# Substitutions at a nanobody interface with a DUF6894 protein

A glutamate on a helix of the target lay where CDR1 and CDR3 of the starting nanobody converged, with aspartates nearby and a leucine-bearing loop alongside. The target was a DUF6894 domain-containing protein from Hyphomicrobiales, possibly a single domain of it.

Target sequence: MPRFFFDTDDGNFRNLDDEGFELLSIEAARIEALDALPDMARNKLPAQDHRTYSVRVRDEAGTVVYSATLDLVGEWHIPRAGS

Starting nanobody: QLQLVESGGGLVQPGGSLRLSCEASGFPNGKRWHGWYRQAPGKQRELVAYIPRRKGTEYADSVKGRFTISRDNAKNTVYLQMNSLRPEDTAIYYCAKSVYDFGGGFKMYWGKGTPVTVSS

The predicted pose of the binder on its target:
């Protein structure tokens, strides 16, 4: 039964997963990683124009087998006063 | 408080059926990954079945066609219907749920387990 480790970075905290999950396949690990990104963003979406949320999946050998990033990129399309 | 409570285990004859239940409470997003694991004496714990947040259930080869996982979101409960039970299915069955724990990263939460014995 393969075990996968999910390291996360929400822009404030970087957490290395030392426990891991036993999952049936690498595809299951990919889906779990993708499903974490919206939860990270919902809990830590600042009023800023730039923020990066990331997850990295490692196997038992320590090899990164999958990673995903969710980027917030905001942009004004009007002049901003106060400069 | 985050809790997973299993029920429905017991003693059953080979070829019989059992329905396990796992009630989840205190979890924010109730549609996160949810699964059933089992551990027989002297063996490593193994994943049996799971429901991801997205569409699609998956099963270990050893139970495929005999076990069915399902979810009732109104009751925050996940079920494992176990049919055509064999002595090899004897184990403690645990439900587990994954969440992203703010500040702590990925977390897997575990129930206390419900024993299932399949014997004559």
């Amino acid at each position: 039964m393969p075990r996968f480790f999910f390291d996360t970075d929400d822009g404030n905290f970087r957490n290395l997963d030392d426990e891991g999950f036993e999952l049936l396949s690498i595809e299951a690990a990919r889906i779990e990683a993708l499903d974490a990104l919206p939860d990270m963003a919902r809990n830590k979406l600042p009023a800023q124009d730039h923020r990066t949320y990331s997850v990295r999946v490692r196997d038992e050998a320590g090899t990164v087998v999958y990673s995903a990033t969710l980027d917030l990129v905001g942009e004004w399309h009007i002049p901003r006063a106060g400069s | 408080q985050l809790q997973l409570v299993e029920s429905g285990g017991g003693l059953v004859q080979p070829g019989g059926s059992l329905r396990l239940s796992c009630e989840a409470s205190g979890f924010p997003n109730g549609k996160r990954w949810h699964g059933w694991y089992r551990q027989a004496p002297g063996k490593q714990r193994e994943l049996v079945a799971y429901i991801p947040r997205r569409k699609g259930t998956e099963y270990a080869d050893s139970v495929k066609g005999r076990f069915t996982i399902s979810r009732d979101n109104a009751k925050n409960t996940v079920y494992l219907q176990m049919n055509s039970l064999r002595p090899e299915d004897t184990a403690i069955y645990y439900c587990a749920k994954s969440v992203y724990d703010f500040g702590g990263g990925f977390k897997m939460y575990w129930g206390k387990g419900t024993p299932v014995t399949v014997s004559s």

All structures and effects on binding were predicted computationally, and none was measured. Numbering runs sequentially along each chain, without an antibody scheme, and residues belong to the binder unless assigned to the target. Each candidate was compared with its parent, the best design at that point.

## Candidate 1: P52L

Pro52 in CDR2 only grazed target Ile31. With P52L, predicted affinity improved, and the candidate became the parent. Leu52 packed against target Ala28 and Ile31, suggesting that its longer nonpolar side chain reached a hydrophobic patch on the helix. Tyr50 also gained a hydrogen bond to the backbone of target Leu24.

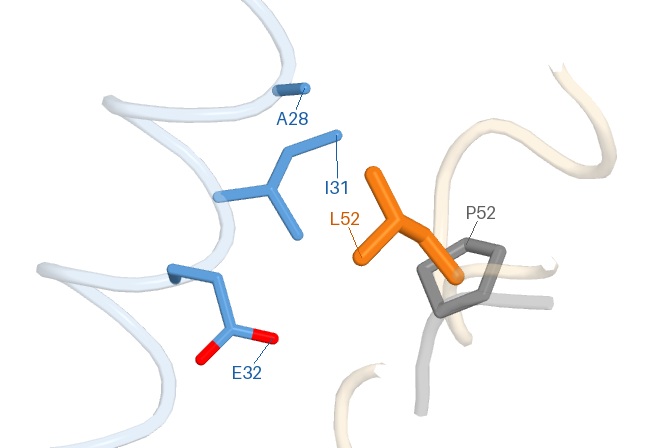
P52L, with the old side chain in gray, the new one in orange and target Ala28, Ile31 and Glu32 in blue. In every panel, a dashed line is a polar contact in that particular model; the text goes by what most predictions agree on, which may be fewer bonds.

## Candidate 2: Y50M

Besides making that hydrogen bond, Tyr50 in CDR2 rested on target Leu23, Leu24 and Ala28. Under Y50M, computed affinity moved downward, and the parent was kept. Methionine touched the same residues but lost the bond, which probably mattered.

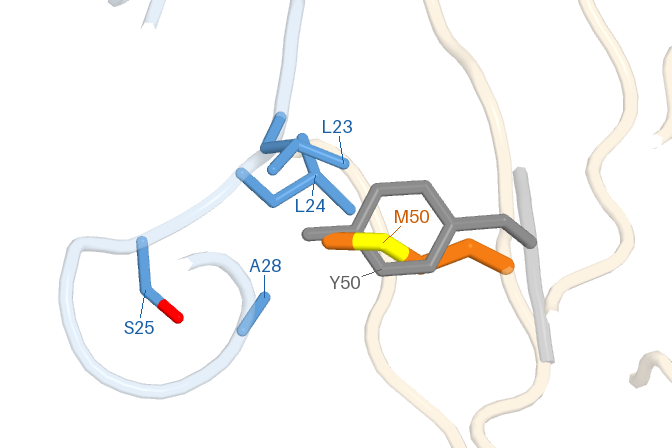
Y50M beside target Leu23, Leu24, Ser25 and Ala28.

## Candidate 3: W33Y and G105R

Trp33 in CDR1 contacted target Leu23 and made a backbone hydrogen bond to target Glu32, while Gly105 in CDR3 skimmed target Thr8 and Asn15. Given W33Y and G105R, the candidate was expected to bind less well and was dropped. Arg105 hydrogen-bonded to target Asn15, but Tyr33 lost the backbone bond. This pairing could not separate the two effects.

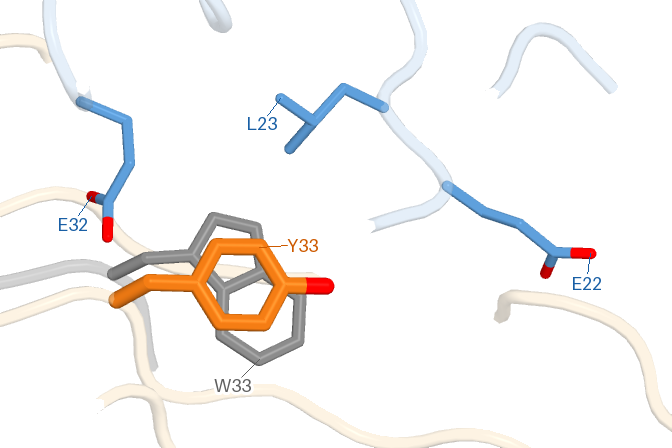
W33Y near target Glu22, Leu23 and Glu32.

## Candidate 4: Y50F and G105L

Tyr50 bonded to the backbone of target Leu24, whereas Gly105 made only marginal contact. Together, Y50F and G105L were predicted to reduce affinity sharply and were discarded. The complex could not be modelled with confidence, so no contacts were available to explain the loss.

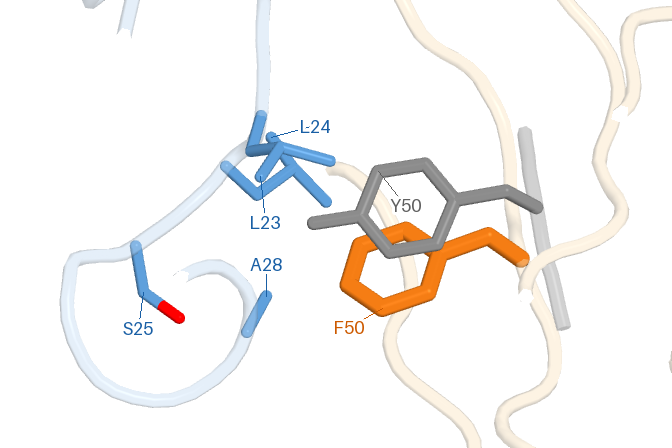
Y50F with target Leu23, Leu24, Ser25 and Ala28.

## Candidate 5: Y100V and F106I

In CDR3, Tyr100 lay against target Thr8, Asp39 and Met40, and Phe106 against target Phe6, Thr8, Phe21, Glu32 and Ala36. The prediction was that Y100V with F106I strengthened binding, and both were carried forward. Val100 packed against target Ala36, Asp39 and Met40, while Ile106 retained the old partners except target Glu32. The backbones of Val100 and Asp101 now bonded to target Asn43, and that of Gly104 to target Thr8. The smaller side chains may jointly have let the loop settle closer.

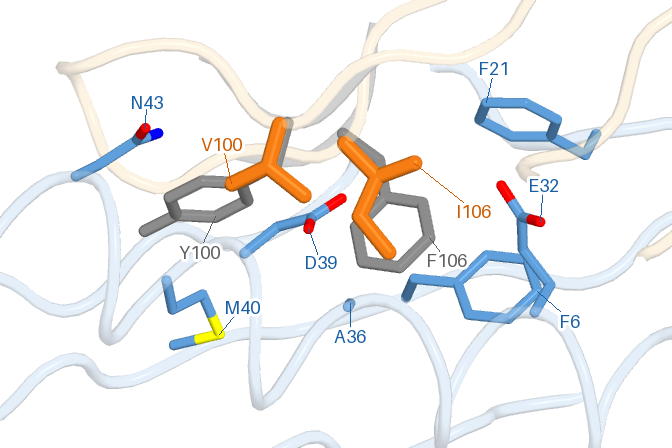
Y100V and F106I among target Phe6, Phe21, Ala36, Asp39, Met40 and Asn43.

## Candidate 6: Y50F and Y59R

Tyr50 both packed against and bonded to target Leu24, which Tyr59 merely brushed. Predicted affinity was compromised by Y50F with Y59R, and the parent stood. Phe50 lost the bond and its contact with target Leu23, while Arg59 remained peripheral. The missing hydroxyl was a plausible cause, although it was not isolated.

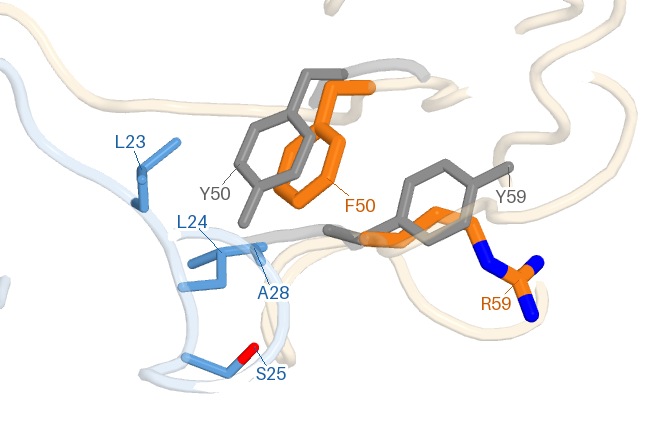
Y50F and Y59R beside target Leu23, Leu24, Ser25 and Ala28.

## Candidate 7: R32Y

Arg32 in CDR1 formed salt bridges with target Glu32 and Asp39, bonded to the backbone of target Asp35 and touched target Ala36. Under R32Y, modelled affinity fell steeply, so arginine stayed. Tyr32 kept only a glancing contact with target Asp35. A neutral ring apparently could not replace a flexible cation on this acidic helix.

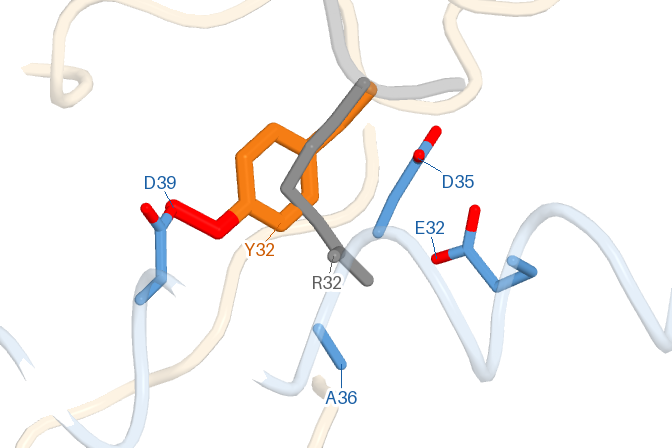
R32Y facing target Glu32, Asp35, Ala36 and Asp39.

## Candidate 8: Y50I

Tyr50 spanned target Leu23, Leu24 and Ala28. Given Y50I, the candidate was expected to fall far short of the parent in binding and was set aside. Ile50 scarcely reached target Leu24 and Ala28 and made no hydrogen bond. Losing the packing as well could explain why the penalty was larger than with methionine.

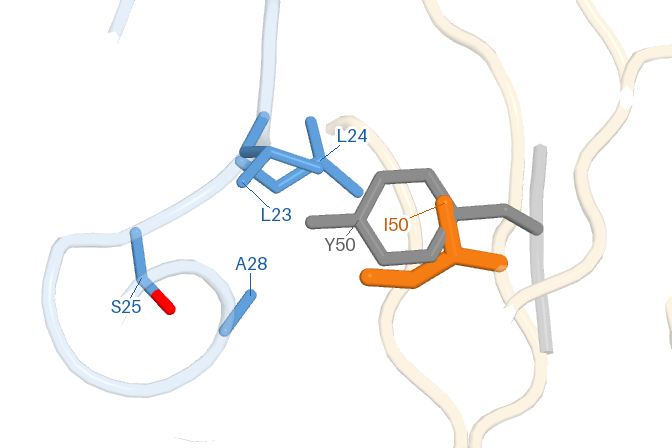
Y50I near target Leu23, Leu24, Ser25 and Ala28.

## Candidate 9: V100I

Val100 sat against target Ala36, Asp39 and Met40, its backbone bonded to target Asn43. In the modelled complex, V100I was affinity-reducing and was not retained. Ile100 lost contact with target Asp39, and neither it nor Asp101 still bonded to target Asn43. Like the original tyrosine, isoleucine may have been too bulky for a close backbone approach.

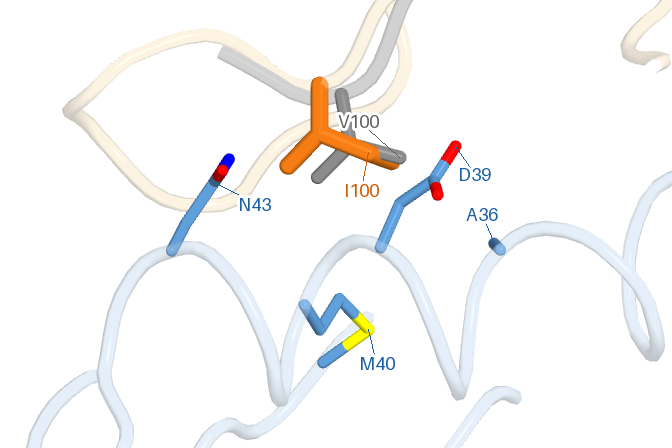
V100I with target Ala36, Asp39, Met40 and Asn43.

## Candidate 10: Y50L and Y59E

Tyr50 engaged target Leu23, Leu24 and Ala28, with Tyr59 at the fringe of target Leu24. Y50L with Y59E was predicted to weaken binding, and neither was adopted. Leu50 kept only the packing against target Leu24, and Glu59 stayed marginal. The loss fitted a need for tyrosine at position 50, though the added charge could have contributed.

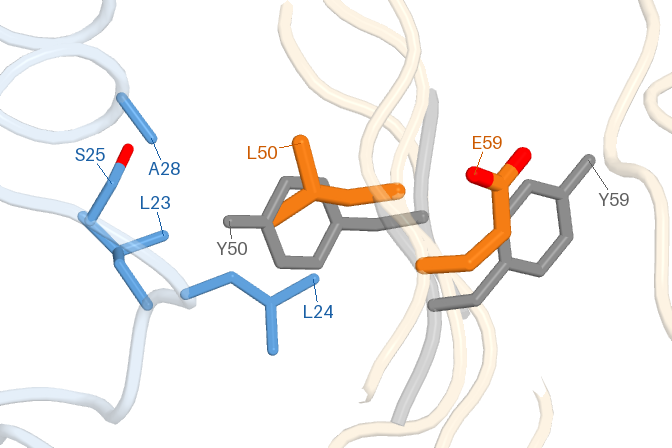
Y50L and Y59E beside target Leu23, Leu24, Ser25 and Ala28.

## Candidate 11: W33K and E58I

Trp33 touched target Leu23, while Glu58 in CDR2 lay on target Leu24 and hydrogen-bonded to target Ser25. Computed affinity was severely compromised by W33K with E58I, and the pair was rejected. Lys33 gained a salt bridge to target Glu32, but Ile58 lost the hydrogen bond and Tyr50 disengaged from target Leu24 and Ala28. The looser hold on this loop probably outweighed the new ion pair.

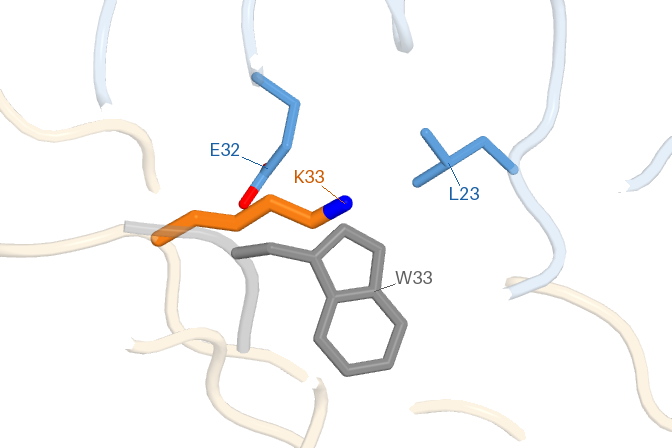
W33K near target Leu23 and Glu32.

## Candidate 12: R53G and F102S

Arg53 in CDR2 contacted target Ile31 and formed a salt bridge with target Asp35. Phe102 in CDR3 rested on target Asn43, its backbone bonded to target Lys44. Given R53G and F102S, expected binding roughly equalled that of the parent, which was kept. Ser102 made little contact, but the Gly53 backbone bonded to target Asp35 and Arg54 took over the salt bridge, perhaps compensating.

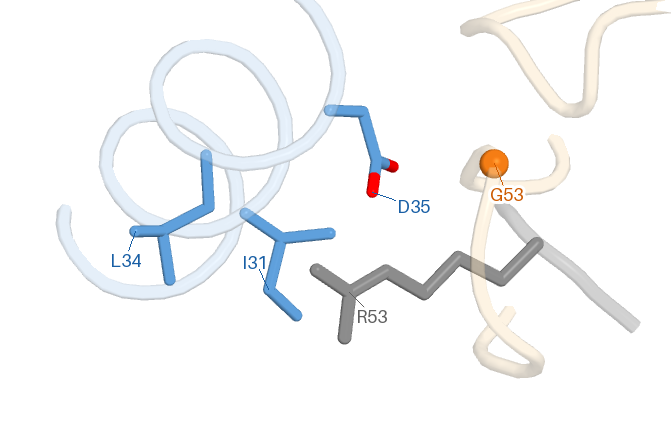
R53G with target Ile31, Leu34 and Asp35.

## Candidate 13: E58V

Glu58 engaged target Leu24 and Ser25. On its own, E58V was a strongly affinity-reducing substitution in the prediction and was discarded. Valine still packed against target Leu24 but could not bond to target Ser25, pointing to the importance of that polar contact.

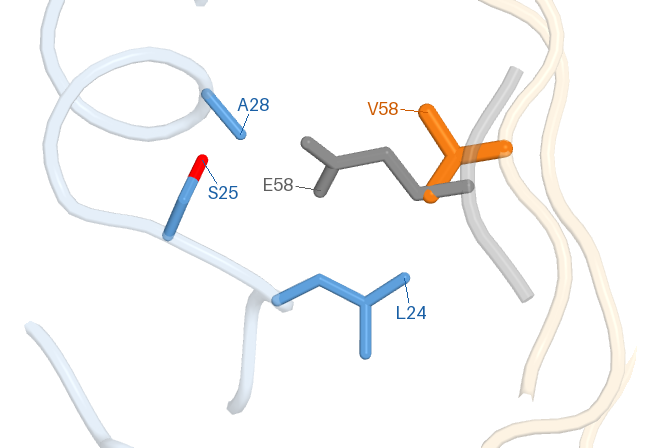
E58V beside target Leu24, Ser25 and Ala28.

## Candidate 14: I106V

Ile106 nestled among target Phe6, Thr8, Phe21 and Ala36. I106V was predicted to leave binding about unchanged, and isoleucine remained. Val106 touched only target Phe6 and Phe21, suggesting that this hydrophobic patch tolerated a smaller aliphatic group.

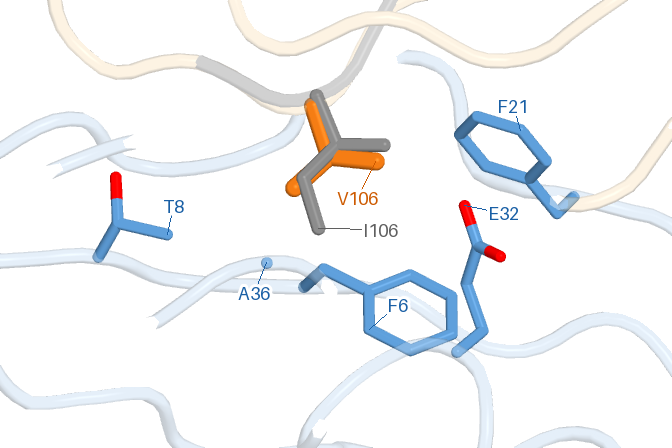
I106V among target Phe6, Thr8, Phe21, Glu32 and Ala36.

## Candidate 15: W33Y

Trp33 leaned on target Leu23. Predicted affinity was compromised by W33Y alone, so tryptophan was kept. Tyr33 preserved the contact, while polar contacts elsewhere were both gained and lost, leaving no clear explanation.

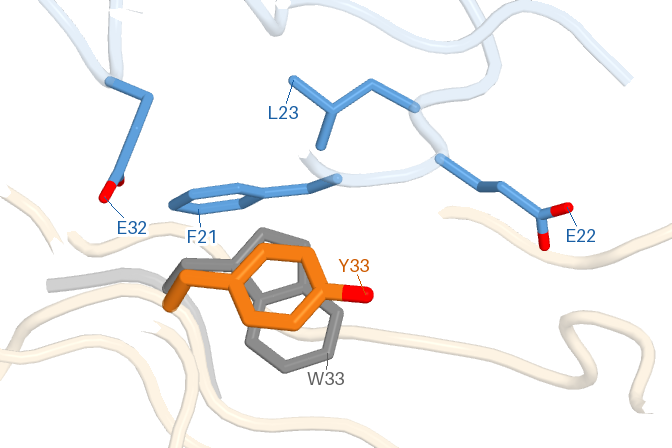
W33Y with target Phe21, Glu22, Leu23 and Glu32.

## Candidate 16: E58W

Glu58 lay across target Leu24 and bonded to target Ser25. Under E58W, computed affinity dropped sharply, and the parent stood. Trp58 packed against target Met1 and Leu24 but, like valine and isoleucine, lacked the bond to target Ser25. Extra nonpolar surface appeared to be a poor replacement.

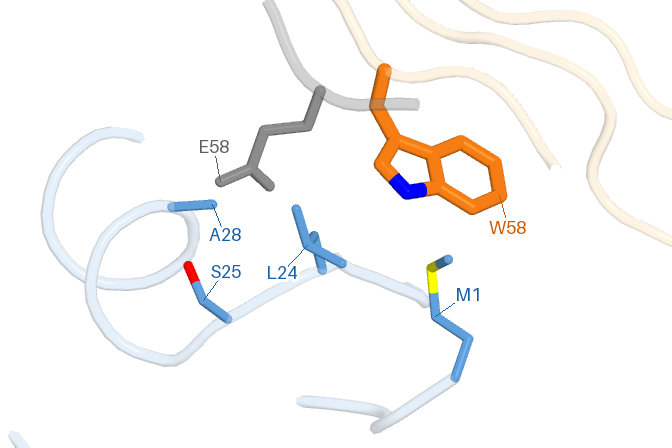
E58W near target Met1, Leu24, Ser25 and Ala28.

## Candidate 17: M108L

Met108 in CDR3 contacted target Phe21. Given M108L, the candidate was expected to surpass the parent in binding, and it became the new parent. Leu108 stayed on target Phe21, which gained Trp33 as a partner and lost Ile106. The branched, less flexible leucine may have fitted the ring better, although the contacts did not establish this.

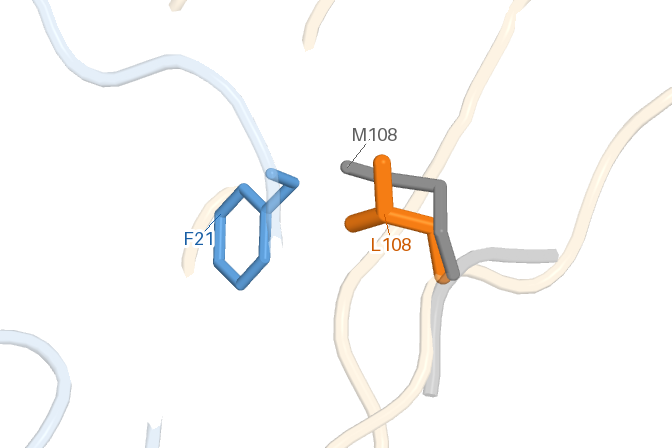
M108L against target Phe21.

## Candidate 18: G103R and G105R

In CDR3, Gly103 lightly touched target Phe13 and Asn15, as Gly105 did target Thr8 and Asn15. In the modelled complex, G103R with G105R enhanced affinity, and both were retained. Arg103 bonded through its backbone to target Asn15, against which Arg105 packed. Neither formed a salt bridge, though positive charge may have suited the acidic target generally. Their individual contributions remained unresolved.

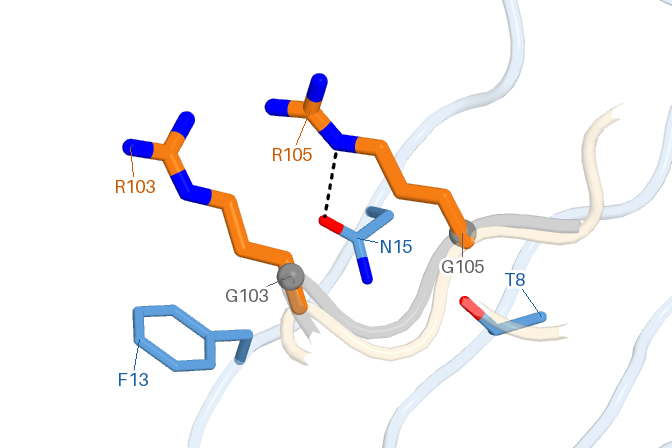
G103R and G105R beside target Thr8, Phe13 and Asn15.

## The design with P52L, Y100V, G103R, G105R, I106 from F106I, and M108L

Candidate 18 was the best design overall and was predicted to bind far better than the starting nanobody, with a confidently modelled interface.

Final sequence: QLQLVESGGGLVQPGGSLRLSCEASGFPNGKRWHGWYRQAPGKQRELVAYILRRKGTEYADSVKGRFTISRDNAKNTVYLQMNSLRPEDTAIYYCAKSVVDFRGRIKLYWGKGTPVTVSS

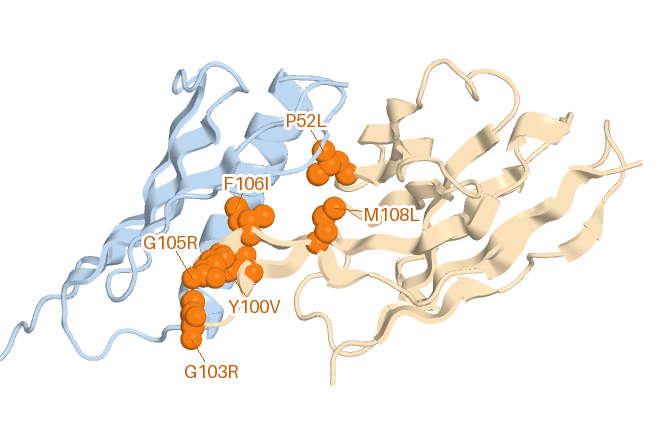
The final complex, with the target in pale blue, the binder in pale orange and side chains that differ from the start as orange spheres.

## What the predictions favored

At the target's acidic helix, the predictions favored a long cation, Arg32, bridging target Glu32 and Asp39, with nonpolar Leu52 covering target Ala28 and Ile31. At the adjacent loop, they favored side chains that both packed and hydrogen-bonded: Tyr50 to the backbone of target Leu24, and Glu58 to target Ser25. Tryptophan was preferred at position 33.

In CDR3, they favored compact aliphatic residues, with Val100 at target Ala36 and Met40, isoleucine or valine at position 106 near target Phe6, and Leu108 at target Phe21. Backbone hydrogen bonds to target Thr8, Asn15 and Asn43 accompanied this packing. Arginines at positions 103 and 105 helped as a pair, while positions 53 and 102 tolerated joint shortening.

The predictions argued against replacing Arg32 with a neutral ring, enlarging Val100, or trading the hydrogen bonds of Tyr50 and Glu58 for purely hydrophobic contact.